# Side-chain requirements of a helical minibinder against riboflavin synthase

The starting design was an 82-residue minibinder that laid two helices against riboflavin synthase from Chloroflexota.

Target sequence: MFTGIVEEVGKIIKIEGKSFEIKGDIVTTDISNGDSIAVNGACLTVTNIENSIFTVDVTPETLSRTNLGELKNFDEVNLERSMTLGGRMGGHLVQGHVDCVCSVNSIEIIENQSLVSIELPISVKKYIVEKGYVAIDGISLTVVKKSDAIFSVAVIPYTLSNTVLKNRKKGDLLNLEVDIIAKYIEGFRQVDI

Starting design: SPEEEERERVAAEFVRRYFAIEREFARLKREYDAIKGDPGAEARKQRLKAEFARVKQRYRQFLAHYGRLEADLRERRRRRRQ

The two are predicted to dock like this:
């Protein structure tokens, strides 16, 4: 379980088959083999740690369902350790189970904030609500507006500069996890769909 | 209908239990932050960490339970259409 508060931007050092070696200066200070770590919001299990580099194995399903399948050596990734009592508790409860990828539609600067508009995948449209939470590349964000084709989130400068969002442009793929509360409420109420 | 009422009751209970767990995380965070700088509070810090681990486990079990319940309700719908 995670909070959607990104701790640092890590870097891919090496991809060899399903094995990703990732550099992270903060997250490697207090993790062990078998621990969960979120990489762009995808929950992965640590299999090795050596200095500031940790290794995860990524399943074929995760590679195909997330933007992790498009990562190359030296690409940057958002990192968050599993929730701890001494850690950050902001954001919302994030599972690290990416629901789908979605595309950046536009990025606008408004009053010292970035408004990120995102193409709304039909498969998750009913789970996205104005003023509700989403996790974008593992970043807990609040939905500002929703239409039939897009939704938008407001990103403050701190979040922009301390996450991979600083590098995102129109057409880039984002990992999307919808709020679990919205998902289960809809699942229970709309059983016939 | 009775079935719709069941689904609404399940959704309401899910919401109630979800926010109860979220409040437990918030409470434990507040209590830990109040004592984390106190060298005389080590036993309390350890009890809070143990309680935090139990709340995490309760959350996992909560999600597993409602995941199965949602799947069961979905399957009953599918069979009724046949």
């Amino acid at each position: 379980m995670f909070t959607g508060i990104v701790e640092e931007v890590g870097k891919i050092i090496k991809i060899e088959g399903k094995s990703f070696e990732i550099k992270g200066d903060i997250v490697t200070t207090d993790i062990s083999n078998g621990d969960s770590i979120a990489v762009n919001g995808a929950c992965l299990t640590v299999t090795n740690i050596e200095n500031s580099i940790f290794t995860v194995d990524v399943t074929p399903e995760t590679l195909s369902r997330t933007n992790l399948g498009e990562l190359k050596n030296f690409d940057e990734v958002n990192l968050e350790r599993s929730m701890t009592l001494g850690g950050r508790m902001g954001g919302h409860l994030v599972q690290g189970h990416v629901d789908c990828v979605c595309s950046v539609n536009s990025i606008e600067i408004i009053e010292n904030q970035s408004l990120v508009s995102i193409e709304l995948p039909i498969s998750v449209k009913k789970y996205i609500v104005e003023k509700g939470y989403v996790a974008i590349d593992g970043i807990s964000l609040t939905v500002v507006k929703k239409s039939d084709a897009i939704f938008s989130v407001a990103v403050i400068p701190y979040t922009l500069s301390n996450t991979v969002l600083k590098n995102r442009k129109k057409g880039d793929l984002l990992n999307l996890e919808v709020d679990i509360i919205a998902k289960y409420i809809e699942g229970f109420r709309q059983v016939d769909i | 209908s009775p079935e719709e009422e069941e689904r609404e009751r399940v959704a309401a209970e899910f919401v109630r239990r979800y926010f109860a767990i979220e409040r437990e995380f918030a409470r434990l965070k507040r209590e830990y932050d109040a004592i984390k700088g106190d060298p005389g509070a080590e036993a309390r810090k350890q009890r809070l960490k143990a309680e935090f681990a139990r709340v995490k486990q309760r959350y996992r079990q909560f999600l597993a339970h409602y995941g199965r319940l949602e799947a069961d309700l979905r399957e009953r719908r599918r069979r009724r259409r046949q």

At one end of the interface, binder Val10, Phe14, Tyr66 and their neighbours gathered around a target helix bearing Ile181, Tyr184 and Phe188. At the other, binder Phe25, Tyr32, Phe52 and Tyr59 met a loop surface formed by target Met1 and the stretch from Met83 to Gln95.

All structures and binding outcomes described here were computed by a structure prediction model, and none was measured experimentally. Each step mutated the working design, the best binder up to that point, and was compared with it.

## 1. Position 7

The first step put methionine in place of Arg7, which lay against target Phe188 and hydrogen-bonded to its backbone. The predicted outcome was essentially no change in affinity. Methionine only grazed Phe188, while binder Arg77 gained a hydrogen bond to the backbone of target Gly187, possibly offsetting the loss. The starting design was retained.

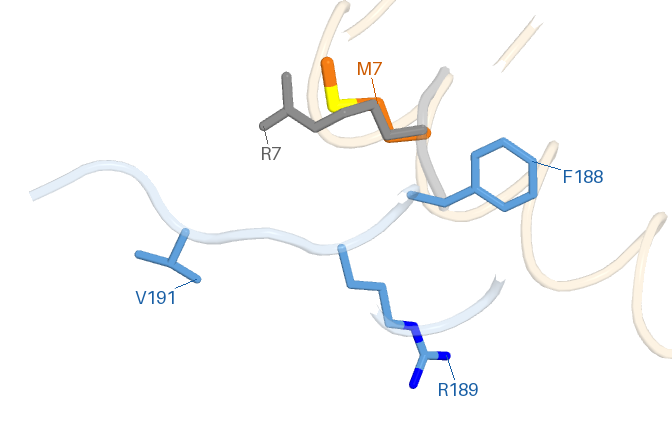
Methionine in place of Arg7 near target Phe188, Arg189 and Val191, with the old side chain gray, the new one orange and target residues blue. These views use one predicted model apiece and draw its polar contacts as dashes; a bond that most other predictions lack is treated as absent in the text.

## 2. Positions 10, 14 and 48

This step examined glutamate in place of Val10, leucine in place of Phe14 and phenylalanine in place of Leu48. On the target, Val10 had touched Phe188, Phe14 had met Ile181, Tyr184 and Phe188, and Leu48 had brushed Leu85. Predicted binding was diminished, and the mutations were dropped. The binder adopted a different pose, with Glu10 and Leu14 disengaged and Phe48 against target Phe188. A weakened hydrophobic patch may have allowed the shift, although no single mutation could be blamed.

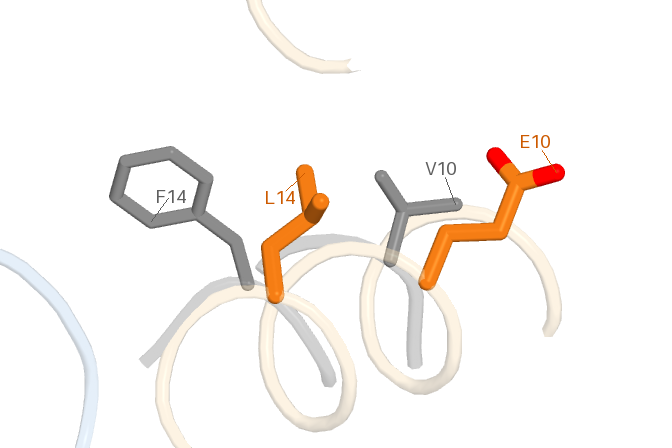
Leucine in place of Phe14 and glutamate in place of Val10, with the old binder laid onto the new pose.

## 3. Position 70

Binder Glu70 rested against target Tyr184, Gly187 and Phe188. With glycine in its place, predicted affinity rose sharply, and this variant became the working design. Glycine itself made little contact, but binder Leu63 now met target Tyr184 and hydrogen-bonded to it through its own backbone, while binder Arg74 bonded to the backbone of target Gly187. Binder Arg7 and Ala11 loosened their hold on Phe188. Removing a charged side chain from a largely nonpolar surface probably let the second helix settle closer.

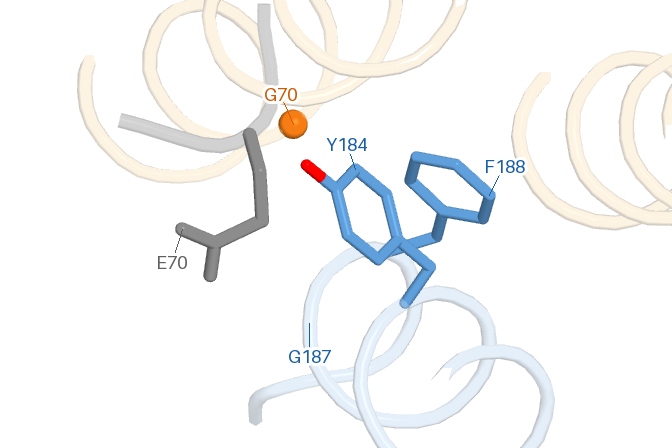
Glycine in place of Glu70, with target Tyr184, Gly187 and Phe188.

## 4. Positions 63, 66 and 77

Valine was put in place of Leu63, lysine in place of Tyr66 and tryptophan in place of Arg77. On the target, Leu63 had contacted Ile180 and Tyr184, Tyr66 had met Tyr184 and Phe188, and Arg77 had touched Gln190. The prediction was a large loss of affinity, and the variant was discarded. The model could not place the binder reliably. Poorer packing around Tyr184 was a plausible cause, but the mutations could not be separated.

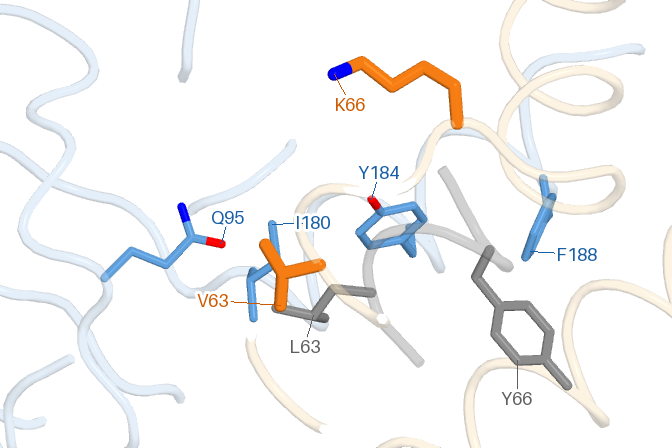
Valine in place of Leu63 and lysine in place of Tyr66, with target Gln95, Ile180, Tyr184 and Phe188.

## 5. Position 32

Here glutamate was examined in place of Tyr32, which covered target Leu85 and Gly86. Modelled binding was weakened, so tyrosine stayed. Glutamate scarcely reached those residues, and binder Phe25, Phe52 and Lys56 lost their respective contacts with target Met89, Leu85 and Met1. A broad ring probably supported this uncharged loop better than a carboxylate could.

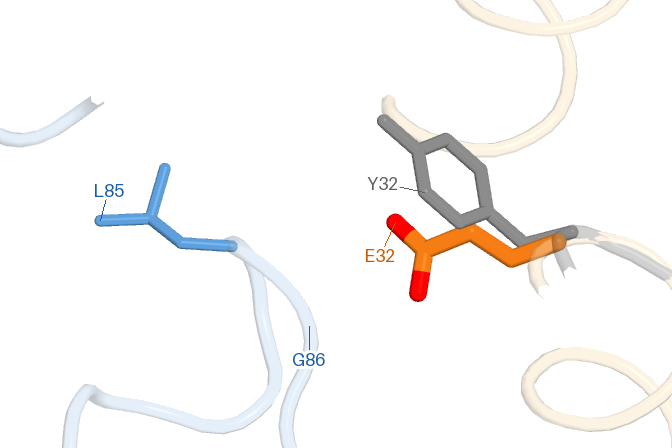
Glutamate in place of Tyr32 beside target Leu85 and Gly86, with the old binder laid onto the new pose.

## 6. Position 77

Binder Arg77 lay against target Gln190. With lysine in its place, predicted affinity stayed about level with the working design, which was kept. Lysine met target Val191 instead, suggesting that arginine's guanidinium group offered nothing essential here.

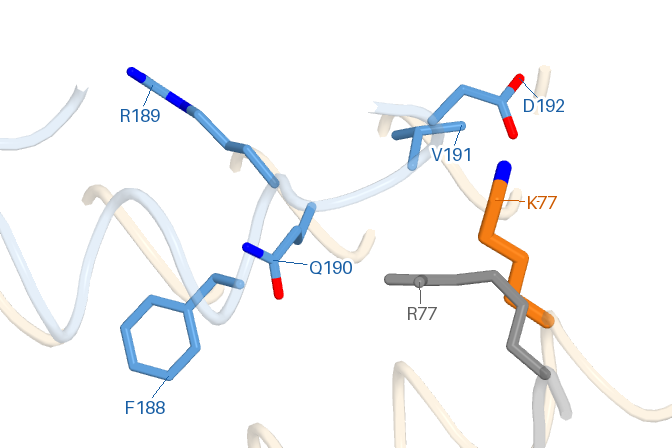
Lysine in place of Arg77, with target residues Phe188 to Asp192.

## 7. Positions 56, 63 and 77

This step combined isoleucine in place of Lys56, glutamine in place of Leu63 and lysine in place of Arg77. Their target partners had been Met1 for Lys56, Ile180 and Tyr184 for Leu63, and Gln190 for Arg77. The computed outcome was a large loss of affinity, with no dependable binding geometry, and nothing was carried forward. Since Lys77 alone had been tolerated, suspicion fell on the other two mutations. Leu63 had also been replaced in step 4, which hinted at its importance without isolating it.

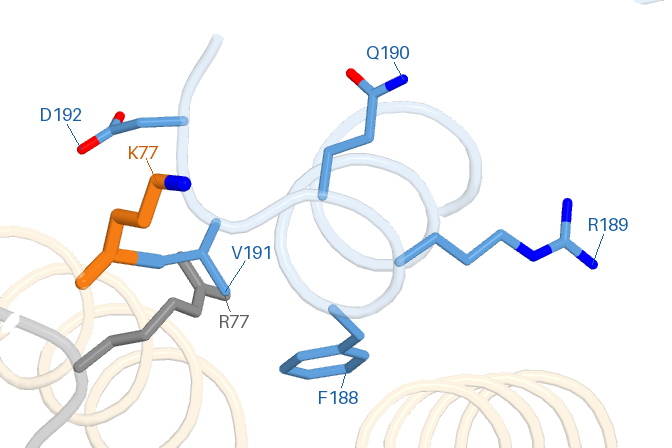
Lysine in place of Arg77 in the combined variant, with target residues Phe188 to Asp192.

## 8. Position 33

Asparagine was examined in place of Asp33, which had no persistent contact with the target. Predicted binding was enhanced, and the mutation entered the working design. Asparagine lightly touched target Leu85, Gly86 and Gly87. Nearby, binder Lys29 moved its hydrogen bond from the backbone of target Gly87 to that of Arg88 and gained packing against Met83 and Leu85, although binder Phe25 lost target Met89. The benefit may therefore have been indirect, arising from a better seating of Lys29.

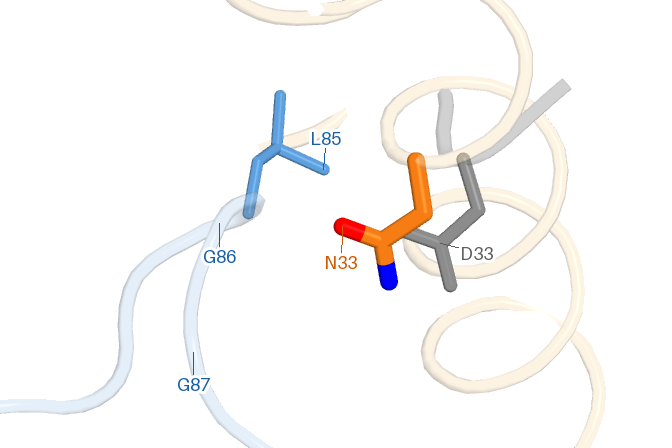
Asparagine in place of Asp33, with target Leu85, Gly86 and Gly87.

## 9. Position 59

Binder Tyr59 sat against target Met1, Leu93 and Gln95, hydrogen-bonding to the last. With valine in its place, predicted affinity fell, and the mutation was set aside. Valine reached only Met1, while binder Phe25 and Lys29 lost contact with target Met1 and Met83, respectively. The site appeared to need the reach of tyrosine, and perhaps its hydroxyl.

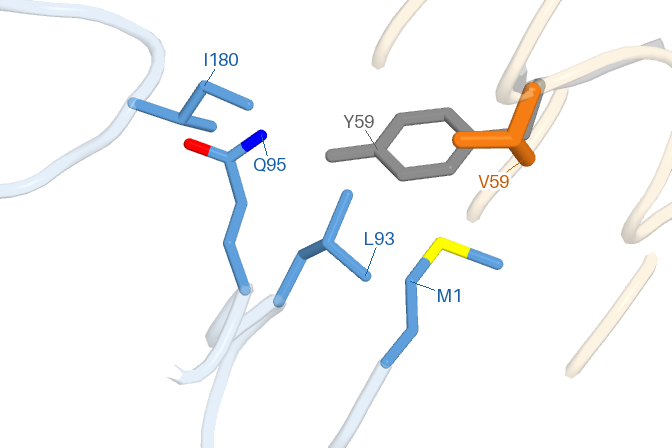
Valine in place of Tyr59, with target Met1, Leu93, Gln95 and Ile180.

## 10. Position 11

Glycine was put in place of Ala11, which only skimmed target Phe188. The predicted outcome was a large loss of affinity, and alanine was kept. The glancing contact survived and binder Arg77 gained target Asp192, but the salt bridge from binder Glu8 to target Arg189 disappeared, as did the bond from binder Arg74 to target Gly187. Glycine may have loosened the first helix without relieving any crowding of the kind inferred at position 70.

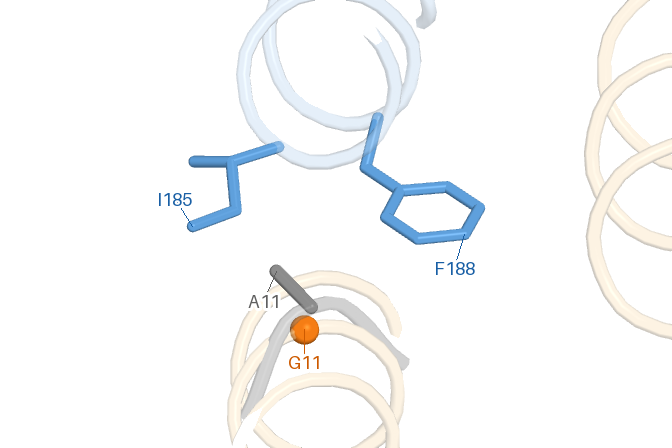
Glycine in place of Ala11, with target Ile185 and Phe188.

## 11. Position 8

This step examined tyrosine in place of Glu8, the salt-bridge partner of target Arg189. Modelled binding was greatly diminished, so glutamate remained. Tyrosine found no lasting contact, and binder Arg7 came away from target Phe188. The charge pair, which a neutral ring could not reproduce, probably helped to anchor this end of the helix.

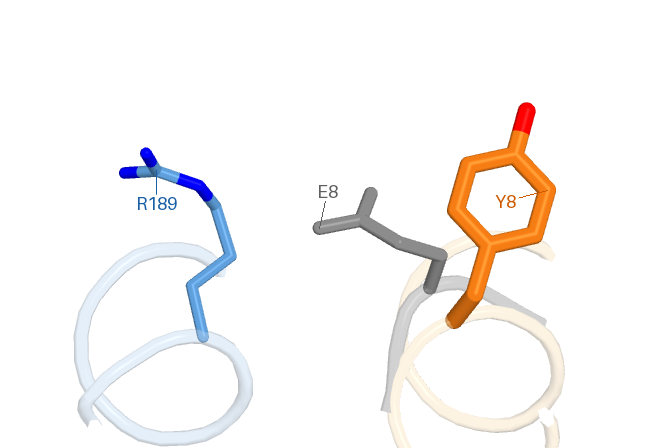
Tyrosine in place of Glu8, with target Arg189.

## 12. Position 10

Binder Val10 leaned on target Phe188. With isoleucine in its place, expected affinity stayed roughly level, and the working design was unchanged. Isoleucine met the same ring, so its extra carbon apparently added little.

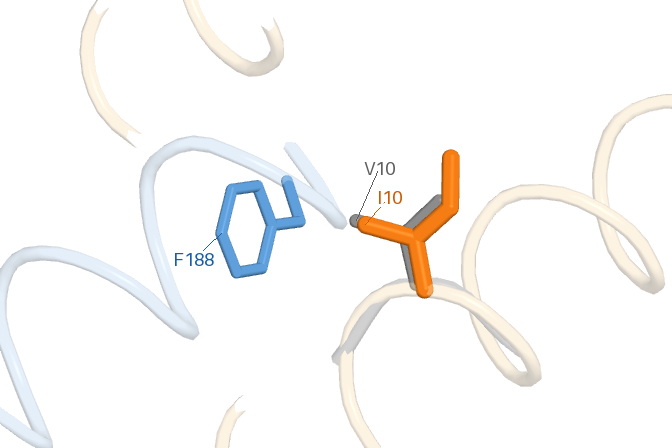
Isoleucine in place of Val10, with target Phe188.

## 13. Positions 33, 69 and 77

Glutamate was put in place of Asn33, valine in place of Leu69 and alanine in place of Arg77. Asn33 had brushed target Leu85 to Gly87, Leu69 had lacked a regular target partner, and Arg77 by now lay against target Val191. The prediction was a gain of affinity, and all three mutations were carried forward. Ala77 kept the Val191 contact, while neither Glu33 nor Val69 engaged the target consistently. These contacts did not explain the gain, and the return of an acid at position 33 cautioned against reading step 8 simply as charge removal.

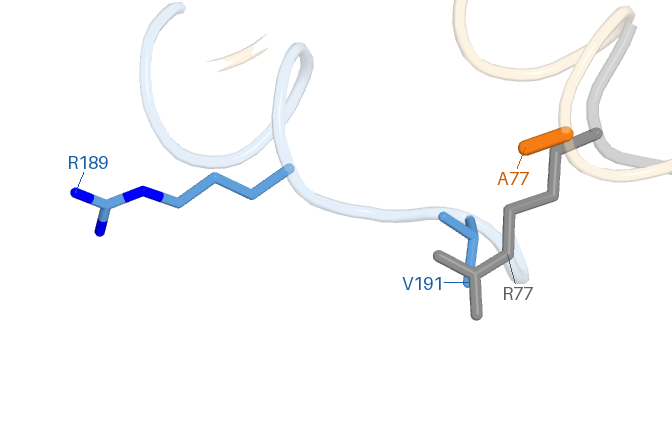
Alanine in place of Arg77, with target Arg189 and Val191.

## 14. Position 52

Here threonine was examined in place of Phe52, which spanned target Met83, Thr84 and Leu85. Predicted binding was reduced, and phenylalanine was retained. Threonine held only Leu85. New contacts from binder Glu22 to target Leu93 and from binder Lys56 to target Met83 apparently could not replace the ring's broad nonpolar cover.

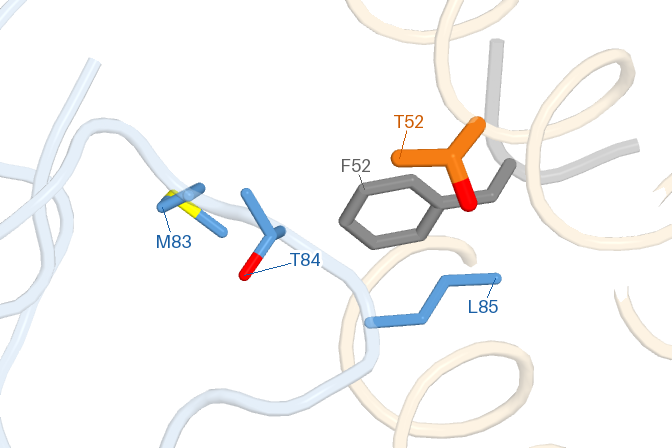
Threonine in place of Phe52, with target Met83, Thr84 and Leu85.

## 15. Position 14

Binder Phe14 nestled among target Ile181, Tyr184 and Phe188. With tyrosine in its place, computed affinity fell steeply, and the mutation was rejected. Tyrosine kept those contacts and hydrogen-bonded to the backbone of target Ile180, while binder Val15 gained target Ile181. However, binder Leu63 lost its packing and hydrogen bond with target Tyr184, and binder Arg74 lost its bond to target Gly187. Accommodating the hydroxyl probably disturbed the close fit of the second helix gained in step 3.

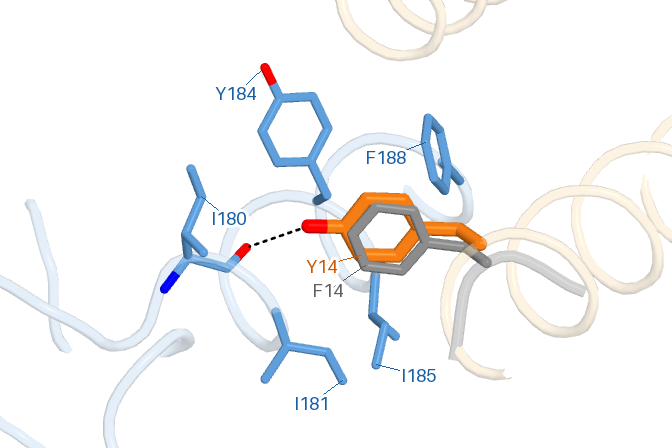
Tyrosine in place of Phe14, with target Ile180, Ile181, Tyr184, Ile185 and Phe188.

## 16. Position 30

Leucine was put in place of Arg30, which made no sustained contact with the target. The predicted outcome was no appreciable change in affinity, and arginine stayed. Leucine reached target Met89, but this contact may have been too peripheral to matter.

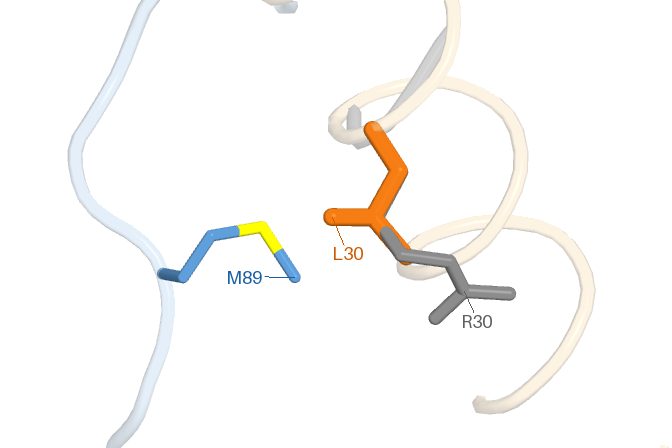
Leucine in place of Arg30, with target Met89.

## The final design and the preferences of the target

The best design overall was that of step 13, with glutamate in place of the original Asp33, valine in place of Leu69, glycine in place of Glu70 and alanine in place of Arg77. It was predicted to bind far better than the start, and its interface was modelled with confidence.

Final design: SPEEEERERVAAEFVRRYFAIEREFARLKREYEAIKGDPGAEARKQRLKAEFARVKQRYRQFLAHYGRVGADLRERARRRRQ

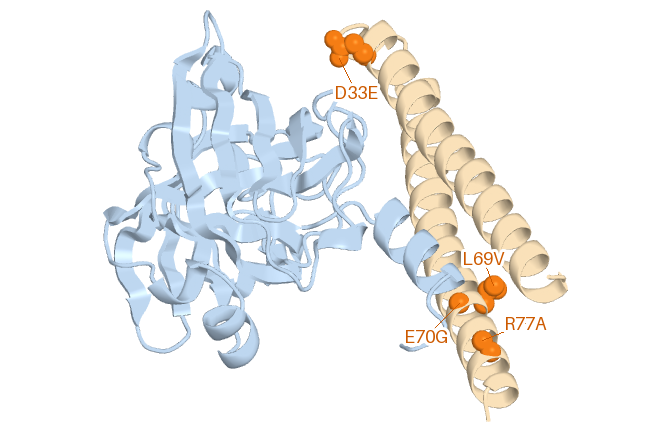
The final complex, with the target pale blue, the binder pale orange and the side chains that differ from the start shown as orange spheres.

Against the target helix, the predictions favored close nonpolar packing, with phenylalanine at binder position 14, valine or isoleucine at 10, and glycine over glutamate at 70. They also favored alanine over glycine at 11, and glutamate at 8 to pair with target Arg189. Binder Leu63 and Tyr66 appeared worth preserving around target Tyr184, although they were only changed alongside other residues.

Against the target loops, the predictions favored aromatic side chains at binder positions 32, 52 and 59 over the smaller or charged replacements tried. Binder Lys29 and Arg74, neither of which was mutated, supplied hydrogen bonds to the target backbone at opposite ends of the site, while positions 7, 30 and 77 tolerated change. On this computed evidence, the changes to avoid were stripping rings from the loop-facing surface, breaking the salt bridge at position 8, and crowding the target helix with polar groups, even a single hydroxyl that formed a hydrogen bond of its own.